Client: The target is a stress-response A/B barrel domain-containing protein: MSTITHMVCFKLREGVSEETINQLTAKCLSMKDSIPVVKDLQVHRDLGLDPARNQDFMLVVRFGDIEGYQNYASNPIHLGIIENFIKPATVPGSRSAMQFKC

My starting antibody Fv, numbered sequentially along each chain, is: VH: EVQLVQSGAEVKKPGESLKISCKGSGYLVYFGMMGWVRQMPGKGLEWMGDIALQISLTTYSEKFKVQVTISADKSISTAYLQWSSLKASDTAMYYCARDRVSTGDDFDEELEYWGQGTLVTVSS VL: DIVMTQTPLSLSVTPGQPASISCRSSQSLLENGIYNMLHWYLQKPGQSPQLLIYKVSNRDSGVPDRFSGSGSGTDFTLKISRVEAEDVGVYYCSQNYGVPLTFGQGTKVEIK

Predicted complex (target, then binder):
């Protein structure tokens, strides 16, 4: 049975601290436990091999179906993390995302 | 709906300190980013910086970085703009503003909500 | 910093006639071929700025359809198909693609 994977990437703001990135990472990872439709969740940092073209931070979230993704997308816990952690740490307009089966 | 209410007008002398406030109301679950915008008399708008209320992460325009302090009290959804020593050139209207509250996974960051403004007058 | 340049800086319009405001950025606001982080604000006399158009061409809630935006990269335009008395004020373009956020100088629109 195919799952739905949501991948989203950002550039991080210049000068954002490692402490802030660690808080963002911990909050994102906590959604695995706090949002029932999330089947798996990964957070990754770019390796820095092409910093001019690459994004800096990636979130990968897996769901059982499209309805699960839609539930996650509007979930108040997820929206709170967007507002309090993602937006402050990321460059406006750098968000890039896709959803796919795998 | 989100509303931003700023503290009242201030008349100050050079060298005095000042702290003005911007209180958000509406959907308090989402504290978001609160920005400050200066408008000098007869001039345009200048973004000064912003703060993420939940984590107190500030970003400053380089022009304002050493001139003001941006801070917040998340328990009352309030952001502050503060001077330790005012100058006559600080005379201006100061707006707080915040971006659109996210309603889904795709989010916008344009300044949707604006406070009424706080007029600060600094004169001898 | 990304400099935003508006033309004209002042515009006097007969009621019911069209108006057009140009905004140019010092660097492309189109990264990755997808997004132009260019917005328009209106500040009516004695009021706070209000969002009018976001991401080039999207009208904010409650904005009449006589307002439209277009452009890409470095060149953007706000058009008012029929100027009304309530449209008087100063129009600002703004970018939030880079930090700091920057505004154009403003274009004052008056009724003659």
């Amino acid at each position: 049975m195919s799952t739905i994977t949501h991948m989203v990437c950002f550039k991080l703001r210049e000068g954002v601290s490692e402490e802030t990135i660690n808080q963002l990472t911990a909050k994102c990872l906590s959604m695995k436990d706090s949002i029932p439709v999330v089947k798996d969740l990964q957070v990754h940092r770019d390796l820095g091999l092409d910093p001019a073209r690459n994004q800096d931070f990636m979130l990968v979230v897996r769901f059982g179906d499209i309805e699960g993704y839609q539930n996650y997308a509007s979930n108040p816990i997820h929206l709170g993390i967007i507002e309090n952690f993602i937006k402050p740490a990321t460059v406006p307009g750098s968000r890039s995302a896709m959803q796919f089966k795998c | 709906e989100v509303q931003l209410v700023q503290s009242g007008a201030e008349v100050k002398k050079p060298g005095e300190s000042l702290k003005i406030s911007c209180k958000g109301s509406g959907y308090l679950v989402y504290f978001g980013m609160m920005g400050w915008v200066r408008q000098m008399p007869g001039k345009g708008l200048e973004w000064m910086g912003d703060i993420a209320l939940q984590i107190s992460l500030t970003t400053y325009s380089e022009k304002f970085k050493v001139q003001v302090t941006i801070s917040a009290d998340k328990s009352i959804s309030t952001a502050y703009l503060q001077w330790s020593s005012l100058k006559a050139s600080d005379t201006a209207m100061y707006y707080c503003a915040r971006d659109r509250v996210s309603t889904g996974d795709d989010f916008d960051e344009e300044l949707e909500y604006w406070g009424q403004g706080t007029l600060v007058t600094v004169s001898s | 910093d990304i400099v935003m340049t508006q033309t004209p800086l002042s515009l006097s319009v007969t009621p019911g006639q069209p108006a057009s405001i140009s905004c140019r950025s010092s660097q492309s606001l189109l990264e990755n071929g997808i997004y132009n982080m260019l917005h328009w604000y209106l500040q009516k006399p004695g009021q706070s700025p209000q969002l009018l158009i976001y991401k080039v061409s999207n009208r904010d809630s409650g904005v009449p359809d006589r307002f439209s935006g277009s452009g890409s990269g470095t060149d953007f335009t706000l058009k008012i198909s029929r100027v009304e008395a309530e449209d008087v004020g100063v129009y600002y373009c703004s970018q939030n693609y880079g930090v700091p956020l920057t505004f154009g100088q403003g274009t004052k629109v008056e009724i003659k």

Consultant: All structures and outcomes here are computed predictions, with no experimental measurement behind them.

Client: What does HC R100→Y/D105→S do?

Consultant: It is predicted to destabilize the complex greatly. Originally, the HC R100 backbone hydrogen-bonds to target K87, while HC D105 bonds to target H6 and Y69 and forms a salt bridge with R95. The variant cannot be placed reliably, so its contacts are unknown. The start remains the working design.

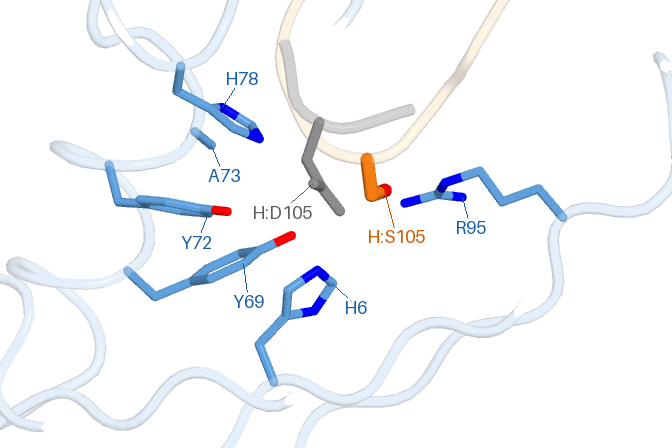
HC D105→S near target H6, Y69 and R95, with the old side chain gray, the new one orange and target residues blue. Only one of the repeated predictions is pictured each time, with dashes for its possible hydrogen bonds; only those that persist from model to model count as bonds in the text.

Client: And HC V101→L/F107→Y?

Consultant: That comes out ahead in the prediction and becomes the working design. HC Y107 keeps the ring's contacts with target F10, I82, I86 and R95, though not K87, while HC 101 still only grazes target E83. Tyrosine may suit this partly greasy, partly polar site, but the contacts don't explain the gain.

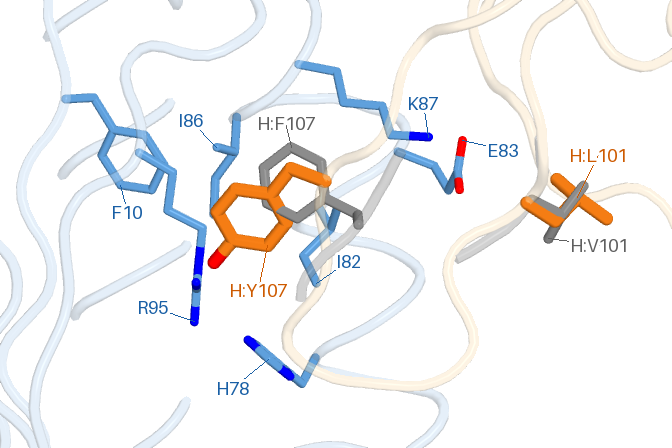
HC V101→L/F107→Y with target F10, I82, E83, I86 and R95.

Client: What about HC G32→L/S102→Y?

Consultant: This step falls far behind the working design in the prediction. HC 32 loses its backbone hydrogen bond to target N84. HC Y102 reaches target L79 but gives up serine's side-chain bonds to E83 and K87. Both positions may need small residues.

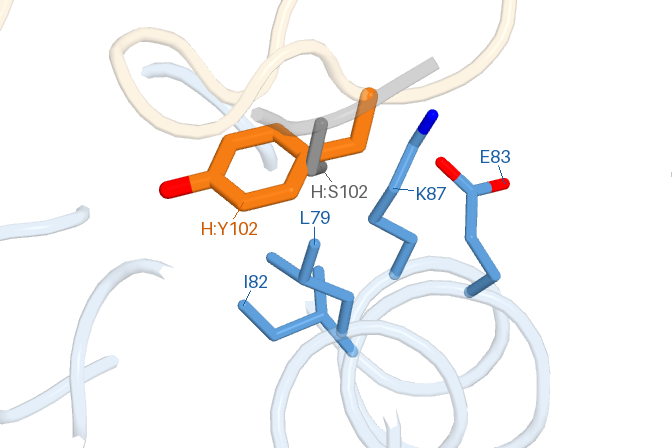
HC S102→Y beside target L79, I82, E83 and K87.

Client: How does HC L101→F/Y107→M fare?

Consultant: It comes out behind in the prediction. Methionine trades target I82 for K87, and HC F101 remains peripheral. A flexible chain may fill the site less well than a ring.

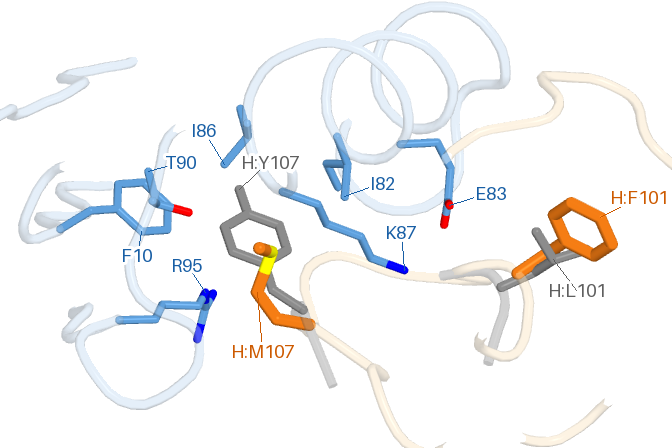
HC L101→F/Y107→M with target F10, I82, E83 and K87.

Client: And HC R100→F/Y107→R?

Consultant: Strong destabilization is predicted, with no dependable bound arrangement. Arginine would bring positive charge to where HC Y107 meets the target's hydrophobic F10, I82 and I86 and positive R95, a plausible mismatch.

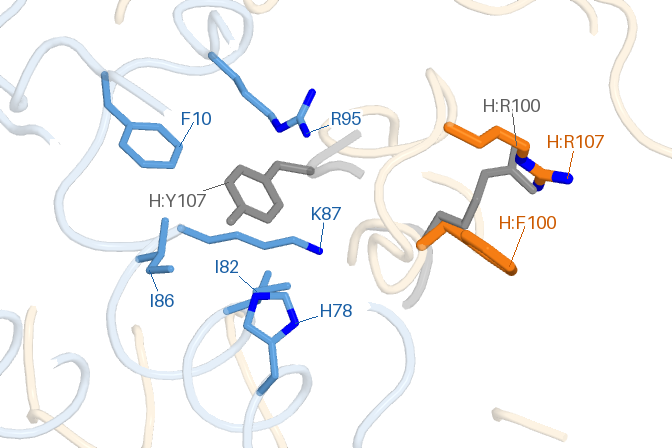
HC R100→F/Y107→R laid onto the earlier design's pose, near target F10, I86, K87 and R95.

Client: What happens with HC F31→Y/T103→L?

Consultant: The prediction puts it far behind. HC Y31 rests against target N84, but the backbone bonds from HC 31 and 32 to that residue disappear, which may be the cost. HC L103, like the threonine, hardly reaches the target.

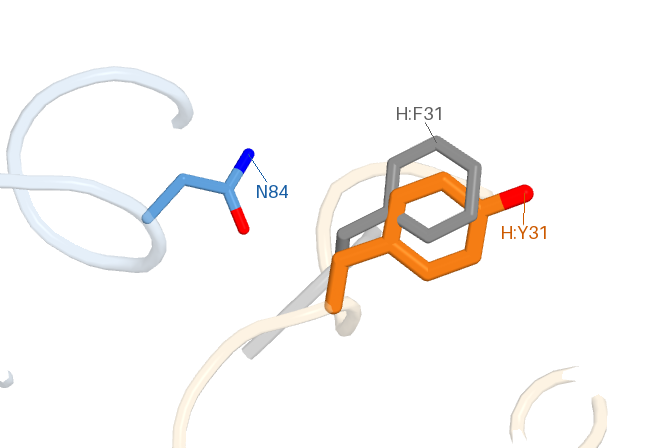
HC F31→Y beside target N84.

Client: How about HC S102→Y/D108→Q?

Consultant: The pair is predicted to destabilize the complex. Tyrosine again exchanges serine's side-chain bonds to target E83 and K87 for packing, and HC R98 loses its salt bridge to target E83. HC 108 stays marginal. A small hydroxyl seems better suited to these charged neighbours.

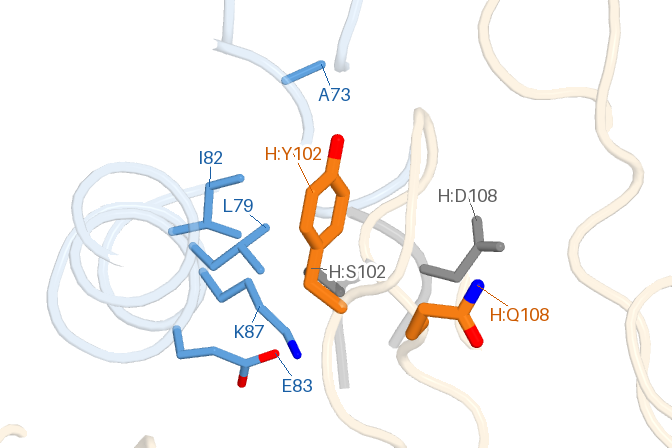
HC S102→Y/D108→Q with target L79, E83 and K87.

Client: And HC I55→L/D105→F?

Consultant: It lands behind in the prediction. HC L55 touches more of the target, adding T20, Q23 and P88. HC F105 lies against target Y69 and A73 but cannot reproduce aspartate's hydrogen bonds and salt bridge, which probably matter more.

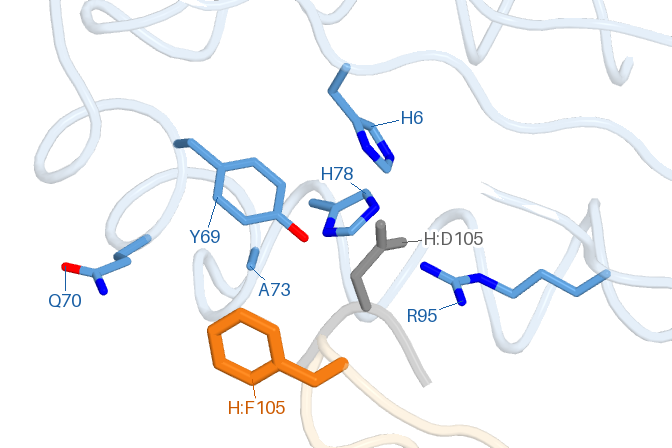
HC D105→F among target H6, Y69, A73 and R95.

Client: What of HC E109→Y/LC E31→D?

Consultant: This is predicted to stabilize the complex, and both substitutions join the working design. HC 109 gives up a salt bridge to target R13 but still meets K87 and P92, where a ring may pack better. LC D31 makes only glancing contact, while LC Y97 gains a backbone bond to target G93. Either substitution could be responsible.

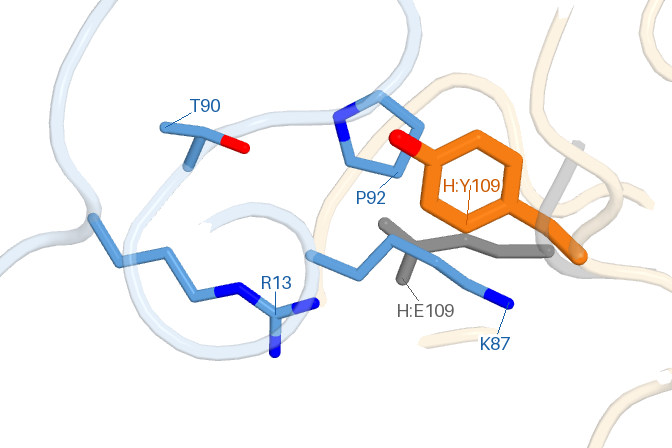
HC E109→Y with target R13, K87 and P92.

Client: And HC F31→Y/Y109→L?

Consultant: In the prediction it trails the new working design. HC 31 keeps its bond to target N84, and HC L109 still touches target K87 and P92, so the contacts offer no clear reason.

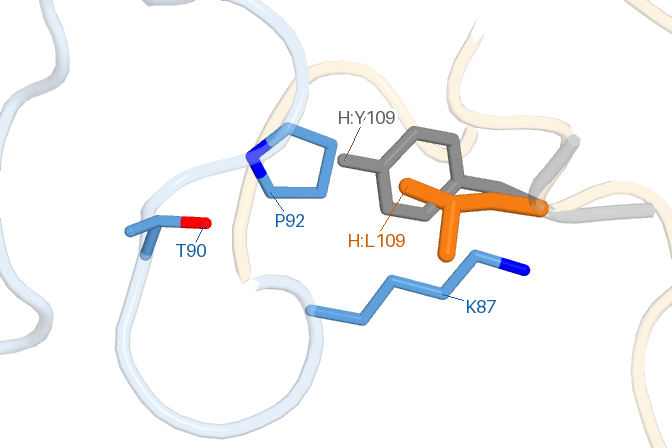
HC Y109→L near target K87, T90 and P92.

Client: What does HC D105→L/Y107→T give?

Consultant: A large predicted destabilization. Leucine retains only the backbone bond to target R95, and threonine no longer reaches target F10 or I86. The loop apparently loses both polar and hydrophobic anchoring.

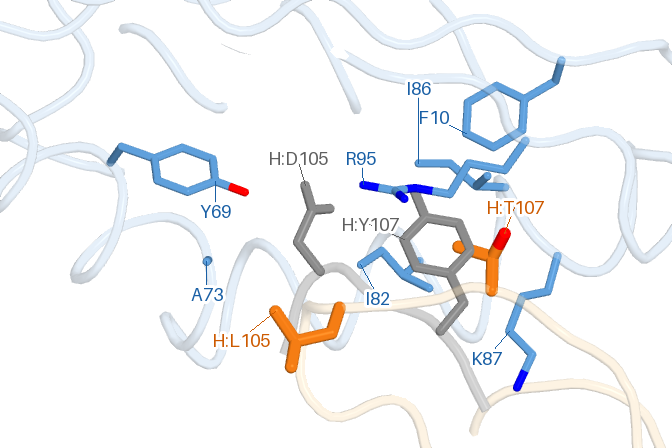
HC D105→L/Y107→T with target F10, Y69, I86 and R95.

Client: How about HC Y109→M/LC N32→K?

Consultant: It comes out behind in the prediction. Methionine keeps tyrosine's partners, and LC 32 only skims the target before and after. Elsewhere, LC Y97 leaves target G93 and LC V99 leaves target R13, possibly explaining the setback.

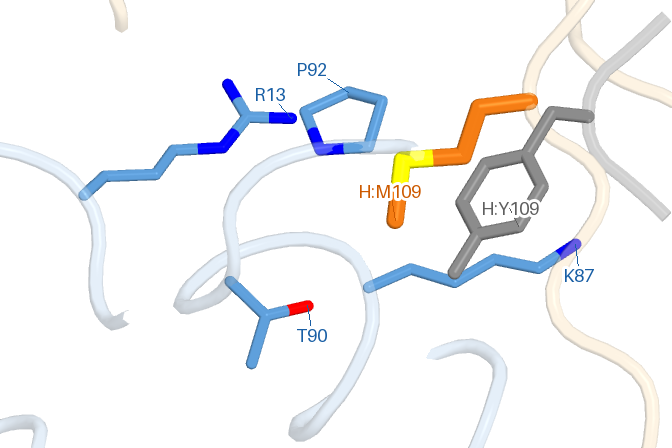
HC Y109→M near target R13, K87 and P92.

Client: And HC G32→R/LC Y97→T?

Consultant: This step is predicted to destabilize the complex. HC R32 gains a salt bridge to target E83 but loses the backbone bond to N84, and LC T97 loses hold of target G93. The new charge pair seems insufficient compensation.

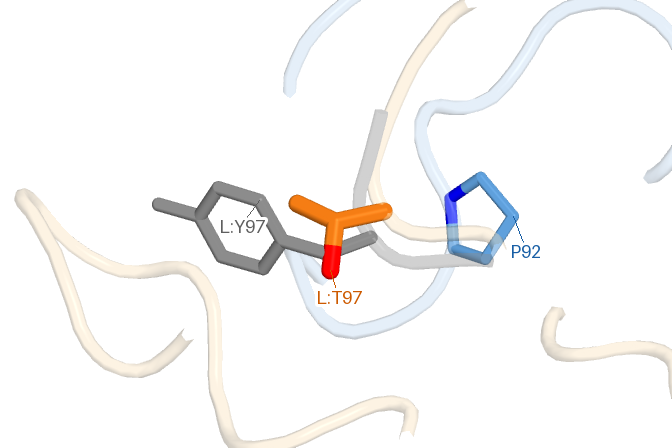
LC Y97→T near target P92, with the old binder laid onto the new pose.

Client: What about HC G32→Y/Y107→W?

Consultant: The prediction places it behind. Tryptophan keeps the same target partners, whereas HC Y32 loses the bond to target N84 and nearby HC Y30 and M33 shed contacts. That points toward the glycine substitution without clearing tryptophan.

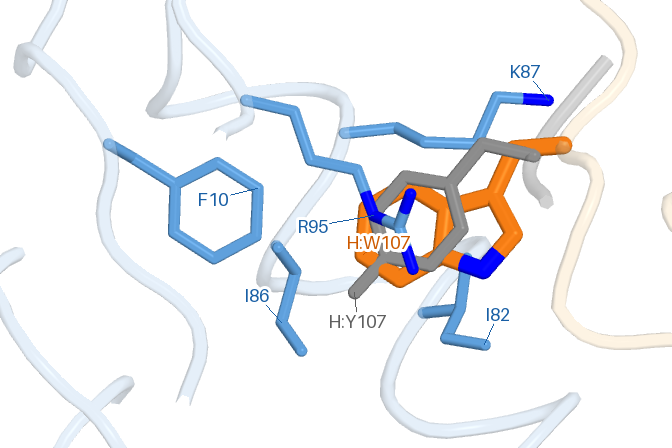
HC Y107→W among target F10, I82, I86 and R95.

Client: And HC R100→L/Y109→N?

Consultant: These are predicted to destabilize the complex sharply. HC L100 gains a backbone bond to target K87, but HC N109 loses its packing there, keeping only target P92. Asparagine may be too short to span both.

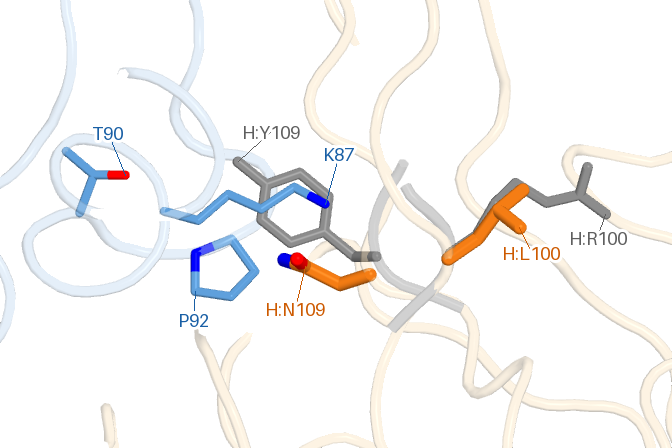
HC R100→L/Y109→N with target K87, T90 and P92.

Client: How does HC Y30→S/M33→I do?

Consultant: It comes out far behind in the prediction. Serine loses tyrosine's hydrogen bond to the target P76 backbone and its contacts with L79, G80 and E83. HC I33 still meets target K87 and P88, but HC G32 loses its bond to target N84, suggesting a disturbed loop.

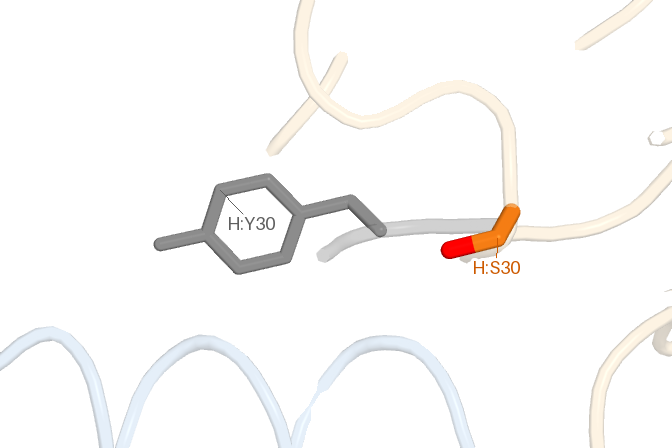
HC Y30→S, with the old binder laid onto the new pose and no target residue close enough to draw.

Client: And HC Y30→S/LC V99→T?

Consultant: Destabilization is predicted. Serine forfeits the same contacts, and LC T99 loses valine's contact with target R13. The milder penalty hints that HC M33→I costs more than LC V99→T.

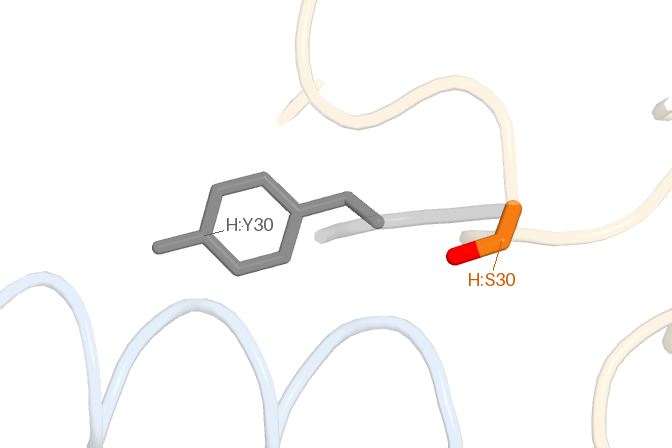
HC Y30→S, with the old binder overlaid on the new pose and no target residue within drawing range.

Client: What about HC D99→Y/LC V56→A?

Consultant: It comes out ahead in the prediction and becomes the working design. HC D99 forms a salt bridge with target K87 but sits near the negative E83. Neither new residue makes lasting target contact, so relief of that repulsion is a plausible reason. HC S102 also regains its bond to target K87, although HC Y30 loses its packing.

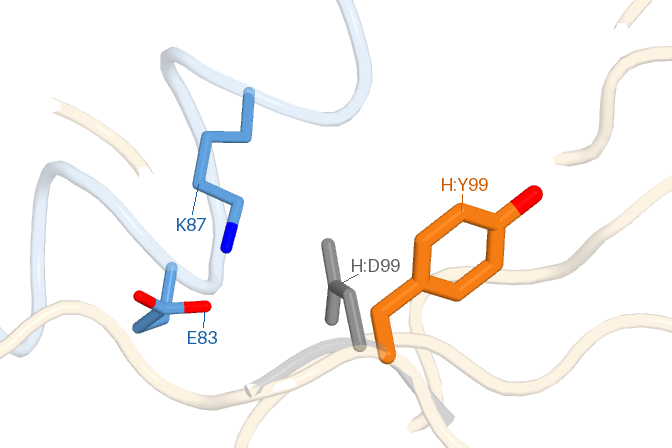
HC D99→Y with target E83 and K87.

Client: Which design is best overall?

Consultant: The one carrying HC D99→Y/V101→L/F107→Y/E109→Y and LC E31→D/V56→A. It comes out far ahead of the start in the prediction, with a confidently modelled interface.

Its sequence is: VH: EVQLVQSGAEVKKPGESLKISCKGSGYLVYFGMMGWVRQMPGKGLEWMGDIALQISLTTYSEKFKVQVTISADKSISTAYLQWSSLKASDTAMYYCARYRLSTGDDYDYELEYWGQGTLVTVSS VL: DIVMTQTPLSLSVTPGQPASISCRSSQSLLDNGIYNMLHWYLQKPGQSPQLLIYKASNRDSGVPDRFSGSGSGTDFTLKISRVEAEDVGVYYCSQNYGVPLTFGQGTKVEIK

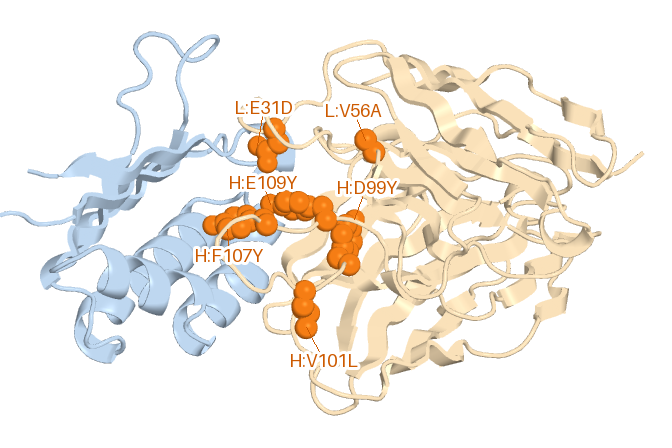
The whole final complex, with the target pale blue, the binder pale orange and side chains differing from the start as orange spheres.

Client: What does this target want from a binder?

Consultant: The substitutions come in pairs, so individual preferences are inferences. The predictions favor an interface centred on the third HC loop: aspartate at HC 105 for target H6, Y69 and R95, tyrosine at HC 107 against target F10, I82 and I86, and a small serine at HC 102 bonding to target E83 and K87. They also favor tyrosine at HC 109 over target K87 and P92, and possibly the absence of negative charge at HC 99.

Around that core, they favor keeping HC G32 for its backbone bond to target N84, HC M33 against target K87 and P88, and LC Y97 against target G93. HC R100 and Y30 also seem worth retaining, though their final contacts don't show why. The predictions discourage bulk at HC 32 or 102, losing the carboxylate at HC 105, and non-aromatic residues at HC 107 or 109.